# Designing a nanobody against a Cryomorphaceae sorting domain protein

The target is the secretion system C-terminal sorting domain-containing protein from a Cryomorphaceae bacterium.

Target sequence, possibly one domain of the protein: MKADSLGCVVPRCQYVSLPEPEPKTSINLYPNPTHGSFYLQGLQGKTLSLRVYDASGQEVLYQESISEGEAIQLNEQPSGLYMLQLLERGEVLFRKKIVKH

Starting nanobody, numbered sequentially along the chain: QVQLVESGGGLVQPGGSLRLSCAASGFTFSNYNMAWFRQAPGKEREGVSWLFVYWELITYVDSVKDRFTISRHNANNTVYLQMNMLKPEDTAIYYCAAATEDRMGRNLDAYDYWGQGTQVTVSS

Structure prediction before any mutation:
């Protein structure tokens, strides 16, 4: 059963992880919630770009190349929910919802 | 081949309601962001409502908030726009648009597929 918080009737608008042990993404984002700064761990030497969107779907941060352990700043953004994507050559490799206080 | 076909437009009095439909074919509908745009005579096409599938996010332009509702019915591959409390300012050609779920954005350039549009006219 897919959860539906978007007004979708059926089927749901979400993806479901496999039930068996499977490779997990090694990328972690912390802290979440954040007070403004957050970090990415486990980039494994990949050249990745970062995009962050606010709850209305507008892009609020773009960074073409991110470094392991780099502090990423949302300090100037209002408290709320944000959506992060990491991309390699335009392909989305990692997505995460961020709660900012 | 992706196709989007809008229907449900028409002439309605101020304060009335219409429901627009957008039937989609040629893709796995549940993996696409869907949006409604509109274009009034002499104006630029503007976004009206957005459904971002992966993020489970629905948003609206401020001028239609609380009057319009976007919804999606995956079983029949159709997106709807319920339009209530219609005003003359809502008169426009309404377009359905789609992009893969990885595409974020509210602007025209974030959407790859477009229907031909359906006319909505709000007049006495």
């Amino acid at each position: 059963m897919k959860a539906d918080s978007l007004g979708c009737v059926v089927p749901r608008c979400q993806y479901v992880s496999l039930p068996e042990p499977e490779p997990k993404t090694s990328i972690n984002l912390y802290p979440n919630p954040t007070h403004g700064s957050f970090y990415l761990q486990g980039l494994q030497g990949k050249t990745l770009s970062l995009r962050v969107y606010d709850a209305s779907g507008q892009e609020v941060l773009y960074q073409e190349s991110i470094s392991e352990g780099e502090a990423i700043q949302l300090n100037e953004q209002p408290s709320g929910l944000y959506m992060l994507q990491l991309l390699e050559r335009g392909e989305v490799l990692f997505r995460k919802k961020i709660v900012k206080h | 081949q992706v196709q989007l076909v809008e229907s449900g437009g028409g002439l309605v009095q101020p304060g009335g309601s219409l429901r627009l439909s957008c039937a989609a074919s040629g893709f796995t509908f549940s993996n696409y962001n869907m949006a409604w745009f509109r274009q009034a005579p002499g104006k630029e096409r503007e976004g009206v409502s957005w459904l971002f599938v992966y993020w489970e996010l629905i948003t609206y332009v401020d001028s239609v908030k609380d009057r319009f509702t976007i919804s999606r019915h995956n079983a029949n591959n159709t997106v709807y726009l319920q339009m209530n409390m219609l005003k003359p300012e809502d008169t426009a050609i309404y377009y359905c648009a789609a992009a893969t779920e990885d595409r974020m954005g509210r602007n025209l350039d974030a959407y790859d597929y477009w229907g031909q549009g359906t006319q909505v006219t709000v007049s006495s």

All structures and changes in binding described here are computed predictions, and none has been checked by measurement.

## CDR2, CDR3 and the surface around target M83 and R95

What does L51→E + L57→E do to the starting nanobody? Both positions are in CDR2. L51 has no lasting contact with the target, while L57 rests against target A55 and M83.

Result: The variant is a far poorer predicted binder and cannot be placed reliably on the target. A charge probably suits the nonpolar A55–M83 patch badly, though either swap could be responsible. The starting sequence remains the working design.

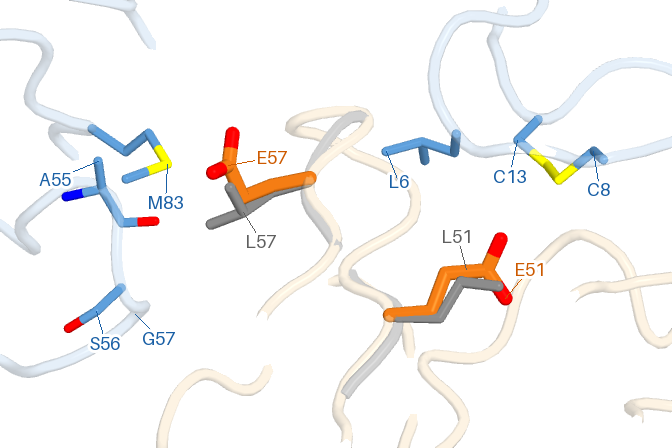
L51→E + L57→E laid onto the earlier pose near target A55, S56 and M83, with old side chains gray, new ones orange and target residues blue. In every panel, a dashed line is a polar contact in that particular model; the text follows the consensus of the predictions, so the two can differ.

How does N31→D + E101→P fare? Binder N31, in CDR1, makes no regular target contact. E101, in CDR3, forms a salt bridge with target R95.

Result: It ranks far worse, with no dependable binding pose, and is dropped. Proline removes the charge that pairs with R95 and restricts the loop's backbone. That is a plausible cause, but N31→D may contribute.

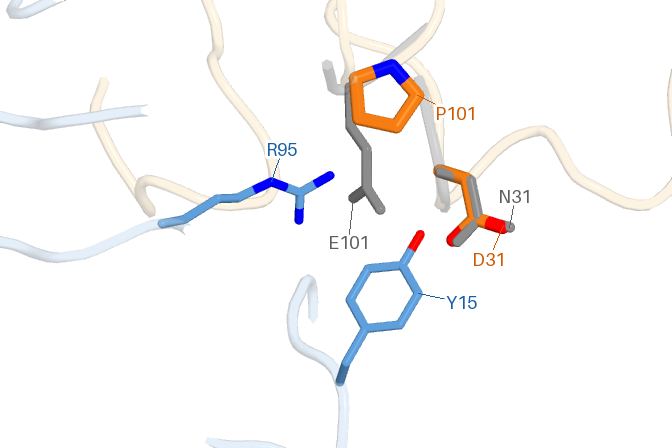
N31→D + E101→P laid onto the earlier pose, with target Y15 and R95.

What follows from L57→D + E101→Y? These swaps replace the leucine touching target A55 and M83 and the glutamate paired with target R95.

Result: Predicted affinity falls steeply, and neither swap is kept. No convincing complex emerges. Putting an acid beside a nonpolar patch could be costly, as could taking one away from an arginine, and the two effects cannot be separated here.

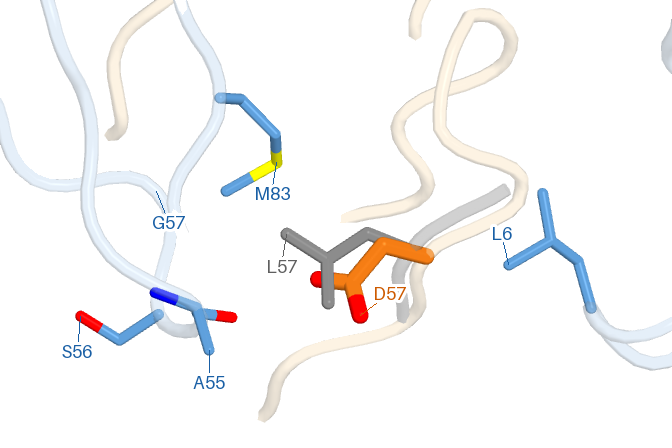
L57→D overlaid on the earlier pose beside target A55, S56 and M83.

Does S30→K + Y54→N help or hurt? Binder S30, in CDR1, has no consistent target partner. Y54, in CDR2, lies against target R95.

Result: The pair is expected to hurt badly and is discarded. The nanobody's placement becomes uncertain. An aromatic ring offers arginine a broad surface that asparagine lacks, which may explain the loss, although this variant alone cannot clear S30→K.

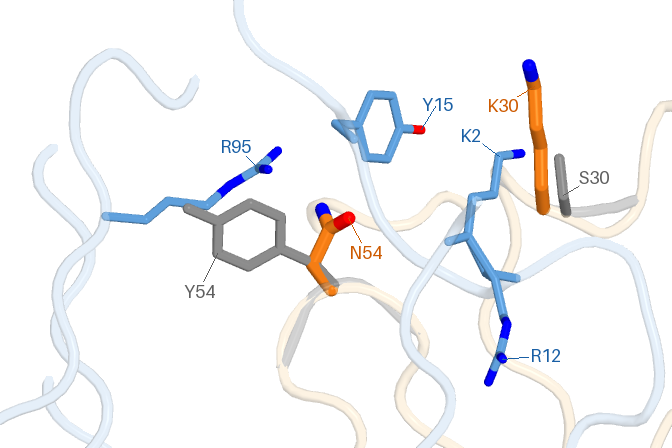
S30→K + Y54→N laid onto the earlier pose, with target R12, Y15 and R95.

What does D102→L do on its own? This CDR3 aspartate has a backbone hydrogen bond with target Q85, touches V92 and forms a salt bridge with R95.

Result: The variant is expected to be a much weaker binder, so D102 stays. No trustworthy pose is found. Leucine cannot pair with R95, and its nonpolar bulk may fit poorly in this partly polar site.

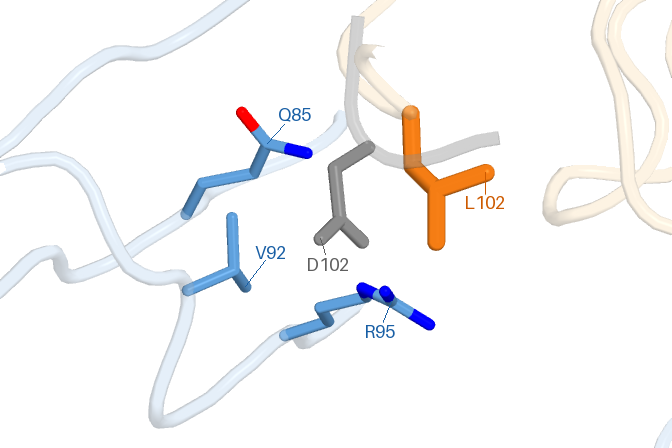
D102→L overlaid on the earlier pose among target Q85, V92 and R95.

What about E101→D? The binder glutamate that pairs with target R95 keeps its charge and becomes one carbon shorter.

Result: This is a better predicted binder and becomes the working design. D101 retains the salt bridge and adds a backbone hydrogen bond with R95. The pose shifts, and binder D102 loses its own salt bridge to that arginine. The shorter acid may draw the loop into a closer fit against the target strand.

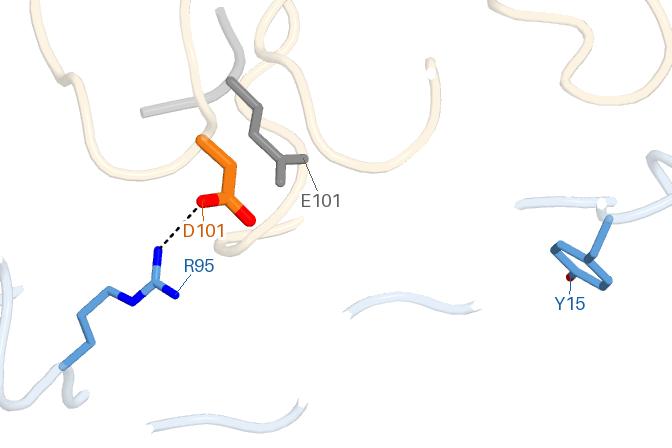
E101→D shown with target Y15 and R95.

How does I58→P affect the design? I58 sits in CDR2 between the contacting residues L57 and T59, but has no stable target contact itself.

Result: The variant ranks far below the working design and is set aside. Its binding pose is unresolved. Since I58 had no contact to lose, the likely cause is structural: proline lacks a backbone NH and may distort the segment that positions its neighbours.

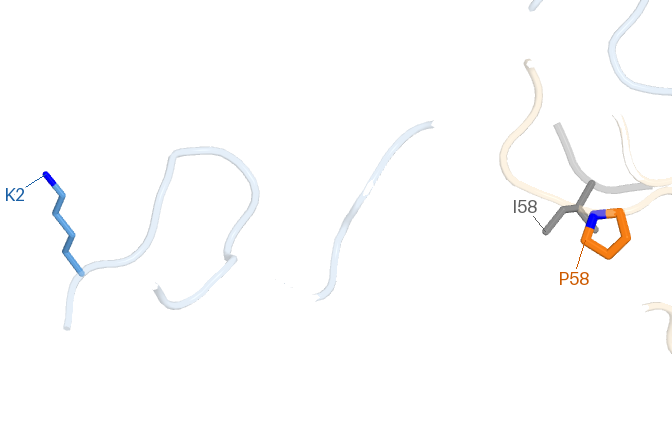
I58→P shown with target K2.

What happens with W55→Q? This CDR2 tryptophan spreads across target M83, R95, K96 and K97, all on strands.

Result: Predicted affinity falls sharply, and W55 is retained. The variant finds no reliable position on the target. Glutamine probably cannot replace the wide ring that covers methionine and the long carbon stems of arginine and lysine.

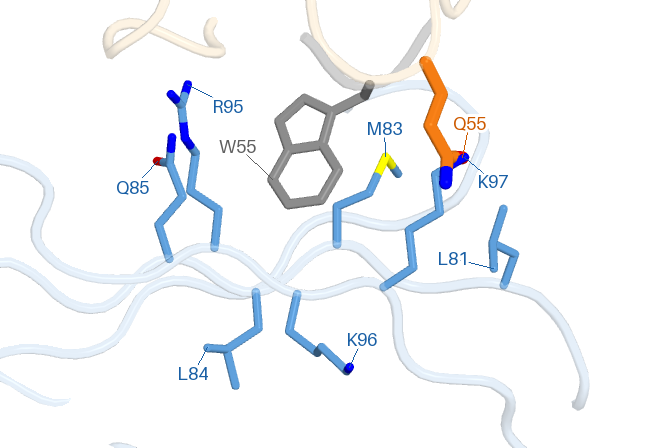
W55→Q laid onto the earlier pose, with target M83, Q85, R95, K96 and K97.

## The CDR3 flanks and the target strands

What is the effect of A99→V + L108→P? Both positions are in CDR3, and neither keeps up a contact with the target.

Result: The pair is expected to help, and both swaps join E101→D in the working design. Neither new residue engages the target steadily. The pose moves and binder L57 loses touch with target M83, so contacts do not explain the gain. One or both swaps may favor a useful loop shape.

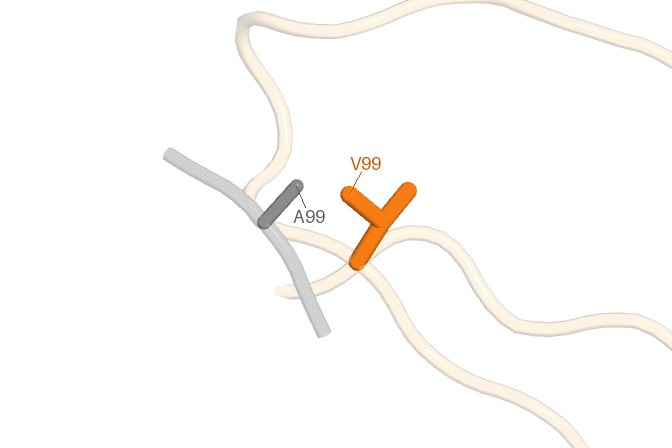
A99→V, with no target residue close enough to be drawn.

How does Y54→Q compare? The binder tyrosine against target R95 gives way to a flexible, neutral amide.

Result: It is a much poorer predicted binder, and the tyrosine stays. No well-defined complex is obtained. With no second swap involved, this points to the tyrosine ring as an important support for R95.

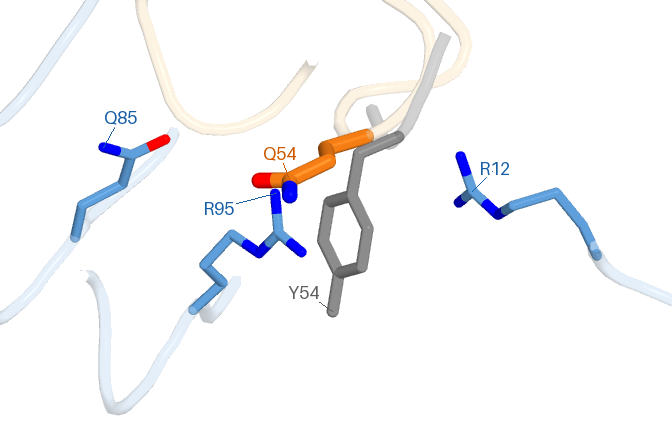
Y54→Q overlaid on the earlier pose near target R12, Q85 and R95.

What comes of T100→D + D102→S in CDR3? T100 has no regular target partner. D102 still has its backbone hydrogen bond with target Q85 and touches V92.

Result: The variant ranks about the same and is not adopted. S102 keeps both interactions, while D100 makes no lasting contact. In the adjusted pose, binder W55 gains a hydrogen bond to target Q85 and binder L57 again reaches target M83, without a net benefit. Position 102 appears not to need its charge in this design, though the new acid at 100 could be compensating.

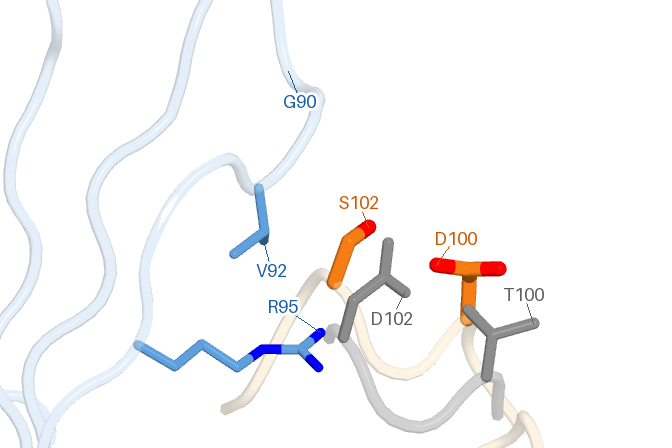
T100→D + D102→S shown with target G90, V92 and R95.

Where does I58→D lead? This puts a charge in place of the CDR2 isoleucine, which still has no consistent contact with the target.

Result: Predicted affinity is essentially unchanged, and the working design keeps I58. D58 also lacks a steady partner, although the pose shifts and binder L57 regains target M83. Tolerance of aspartate supports the idea that proline's problem here was backbone geometry.

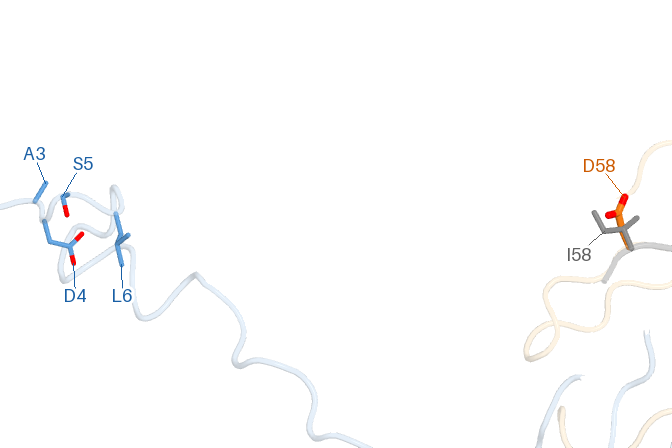
I58→D shown with target A3, D4, S5 and L6.

What does Y54→K do? A long, positively charged side chain replaces the binder ring that lies on target R95.

Result: The variant is expected to be a far weaker binder and is rejected. K54 still touches R95, bringing like charges together. As the pose changes, binder L57 recovers target M83, but binder D101 loses both its salt bridge and its backbone hydrogen bond with R95. Repulsion probably adds to the cost of losing the ring.

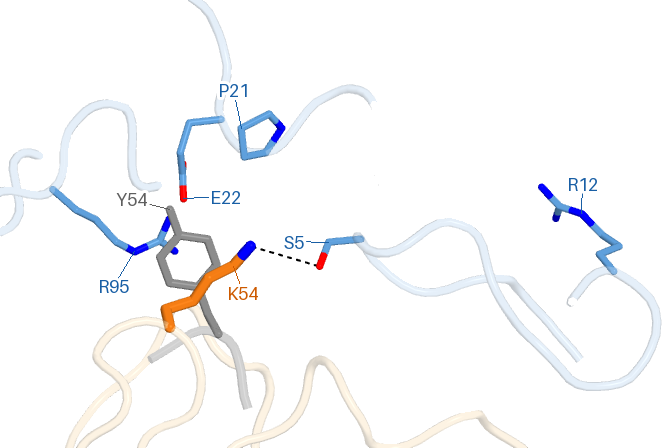
Y54→K shown with target R12, E22 and R95.

## The target's S56–Q58 loop and neighbouring strands

How does D102→N + R106→E turn out? Binder D102 contacts target Q85 and V92. R106, also in CDR3, hydrogen bonds to the backbone of target S56 and lies along G57 and Q58.

Result: It ranks much worse, has no credible pose and is not carried forward. Glutamate cannot reproduce arginine's reach or donate its hydrogen bonds, making R106→E the likelier cause given that serine was tolerated at 102. Neither swap is tested alone, however.

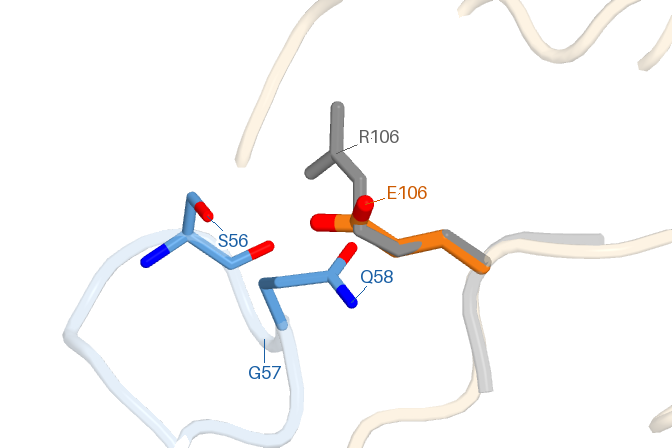
R106→E laid onto the earlier pose beside target S56, G57 and Q58.

What about D102→S + A110→V? Binder D102 has its backbone hydrogen bond with target Q85 and its contact with V92. A110, further along CDR3, has no stable target contact.

Result: Predicted affinity rises, and both swaps enter the working design. S102 keeps the bond with Q85 but no longer touches V92, and V110 has no regular partner. In the shifted pose, binder W55 hydrogen bonds to target Q85, binder L57 returns to target M83, and binder M104 reaches target G57.

The W55 and L57 gains also appeared with T100→D + D102→S, which brought no improvement, so they are an incomplete explanation. V110 may help shape the loop, but neither swap can take sole credit.

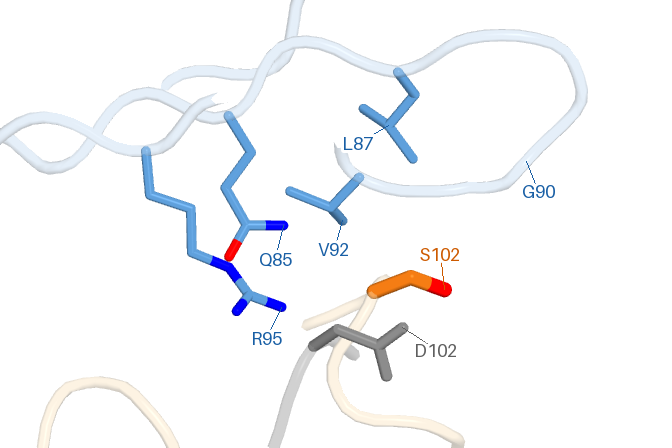
D102→S shown with target Q85, L87, V92 and R95.

Does F52→T + R103→W help or hurt? Binder F52, in CDR2, now rests on target G57. R103, in CDR3, sits near the similarly charged target R51.

Result: The pair is expected to hurt greatly and is dropped. The variant cannot be positioned with confidence. Any relief from charge repulsion seems outweighed by the loss of the phenylalanine ring, the bulk of tryptophan, or both.

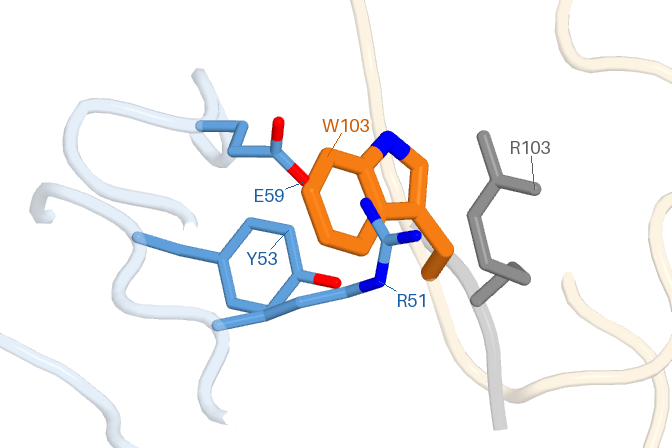
R103→W overlaid on the earlier pose near target R51, Y53 and E59.

What does Y54→N do without S30→K alongside it? The binder tyrosine still lies against target R95.

Result: This is a far poorer predicted binder, and Y54 stays. N54 still touches R95 in a shifted pose, so the mere presence of a contact does not explain the difference. As with glutamine and lysine, the likely shortcoming is the missing aromatic face.

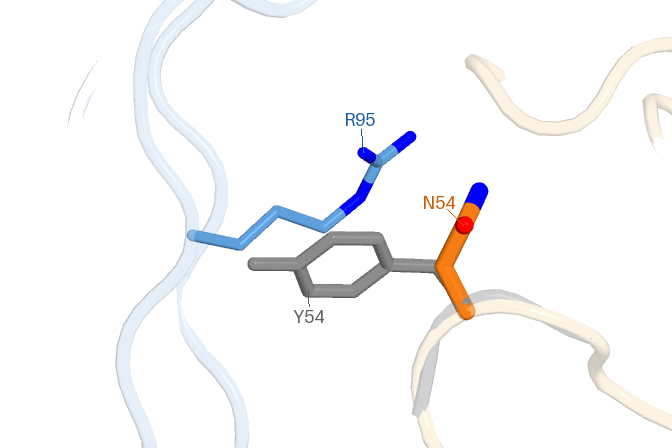
Y54→N beside target R95, with the earlier binder laid onto the new pose.

## The whole interface

The best design carries A99→V + E101→D + D102→S + L108→P + A110→V. It is a far better predicted binder than the starting nanobody, and its interface is modelled with moderate confidence.

Its sequence: QVQLVESGGGLVQPGGSLRLSCAASGFTFSNYNMAWFRQAPGKEREGVSWLFVYWELITYVDSVKDRFTISRHNANNTVYLQMNMLKPEDTAIYYCAAVTDSRMGRNPDVYDYWGQGTQVTVSS

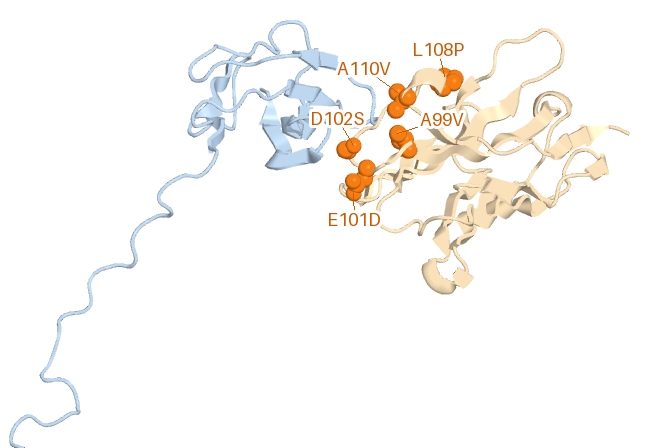
The whole complex, with the target pale blue, the binder pale orange and the side chains that differ from the start as orange spheres.

The predictions favor a binder that surrounds target R95 with aromatic surface and a complementary charge. That means tyrosine at 54, tryptophan at 55 extending across target M83, Q85, K96 and K97, and aspartate in preference to glutamate at 101. Single swaps support each of these choices. At binder 102, a small polar residue such as serine or aspartate is compatible with the backbone hydrogen bond to target Q85.

Along the target's A55–Q58 loop, the favored design has an aromatic F52, a nonpolar L57 and a hydrogen-bond donor in R106, though the evidence for these comes from paired swaps. Binder T59 touches target S56, and binder M104 touches target Y53 and G57, but neither was varied. CDR3 positions without steady target contacts also appear to matter, with V99, P108 and V110 all arriving in favorable pairs.

The predictions argue against amides or lysine at binder 54, glutamine at 55, proline at 58 and leucine at 102. With less certainty, they also disfavor an acid at 57 or 106 and the loss of the acid at 101.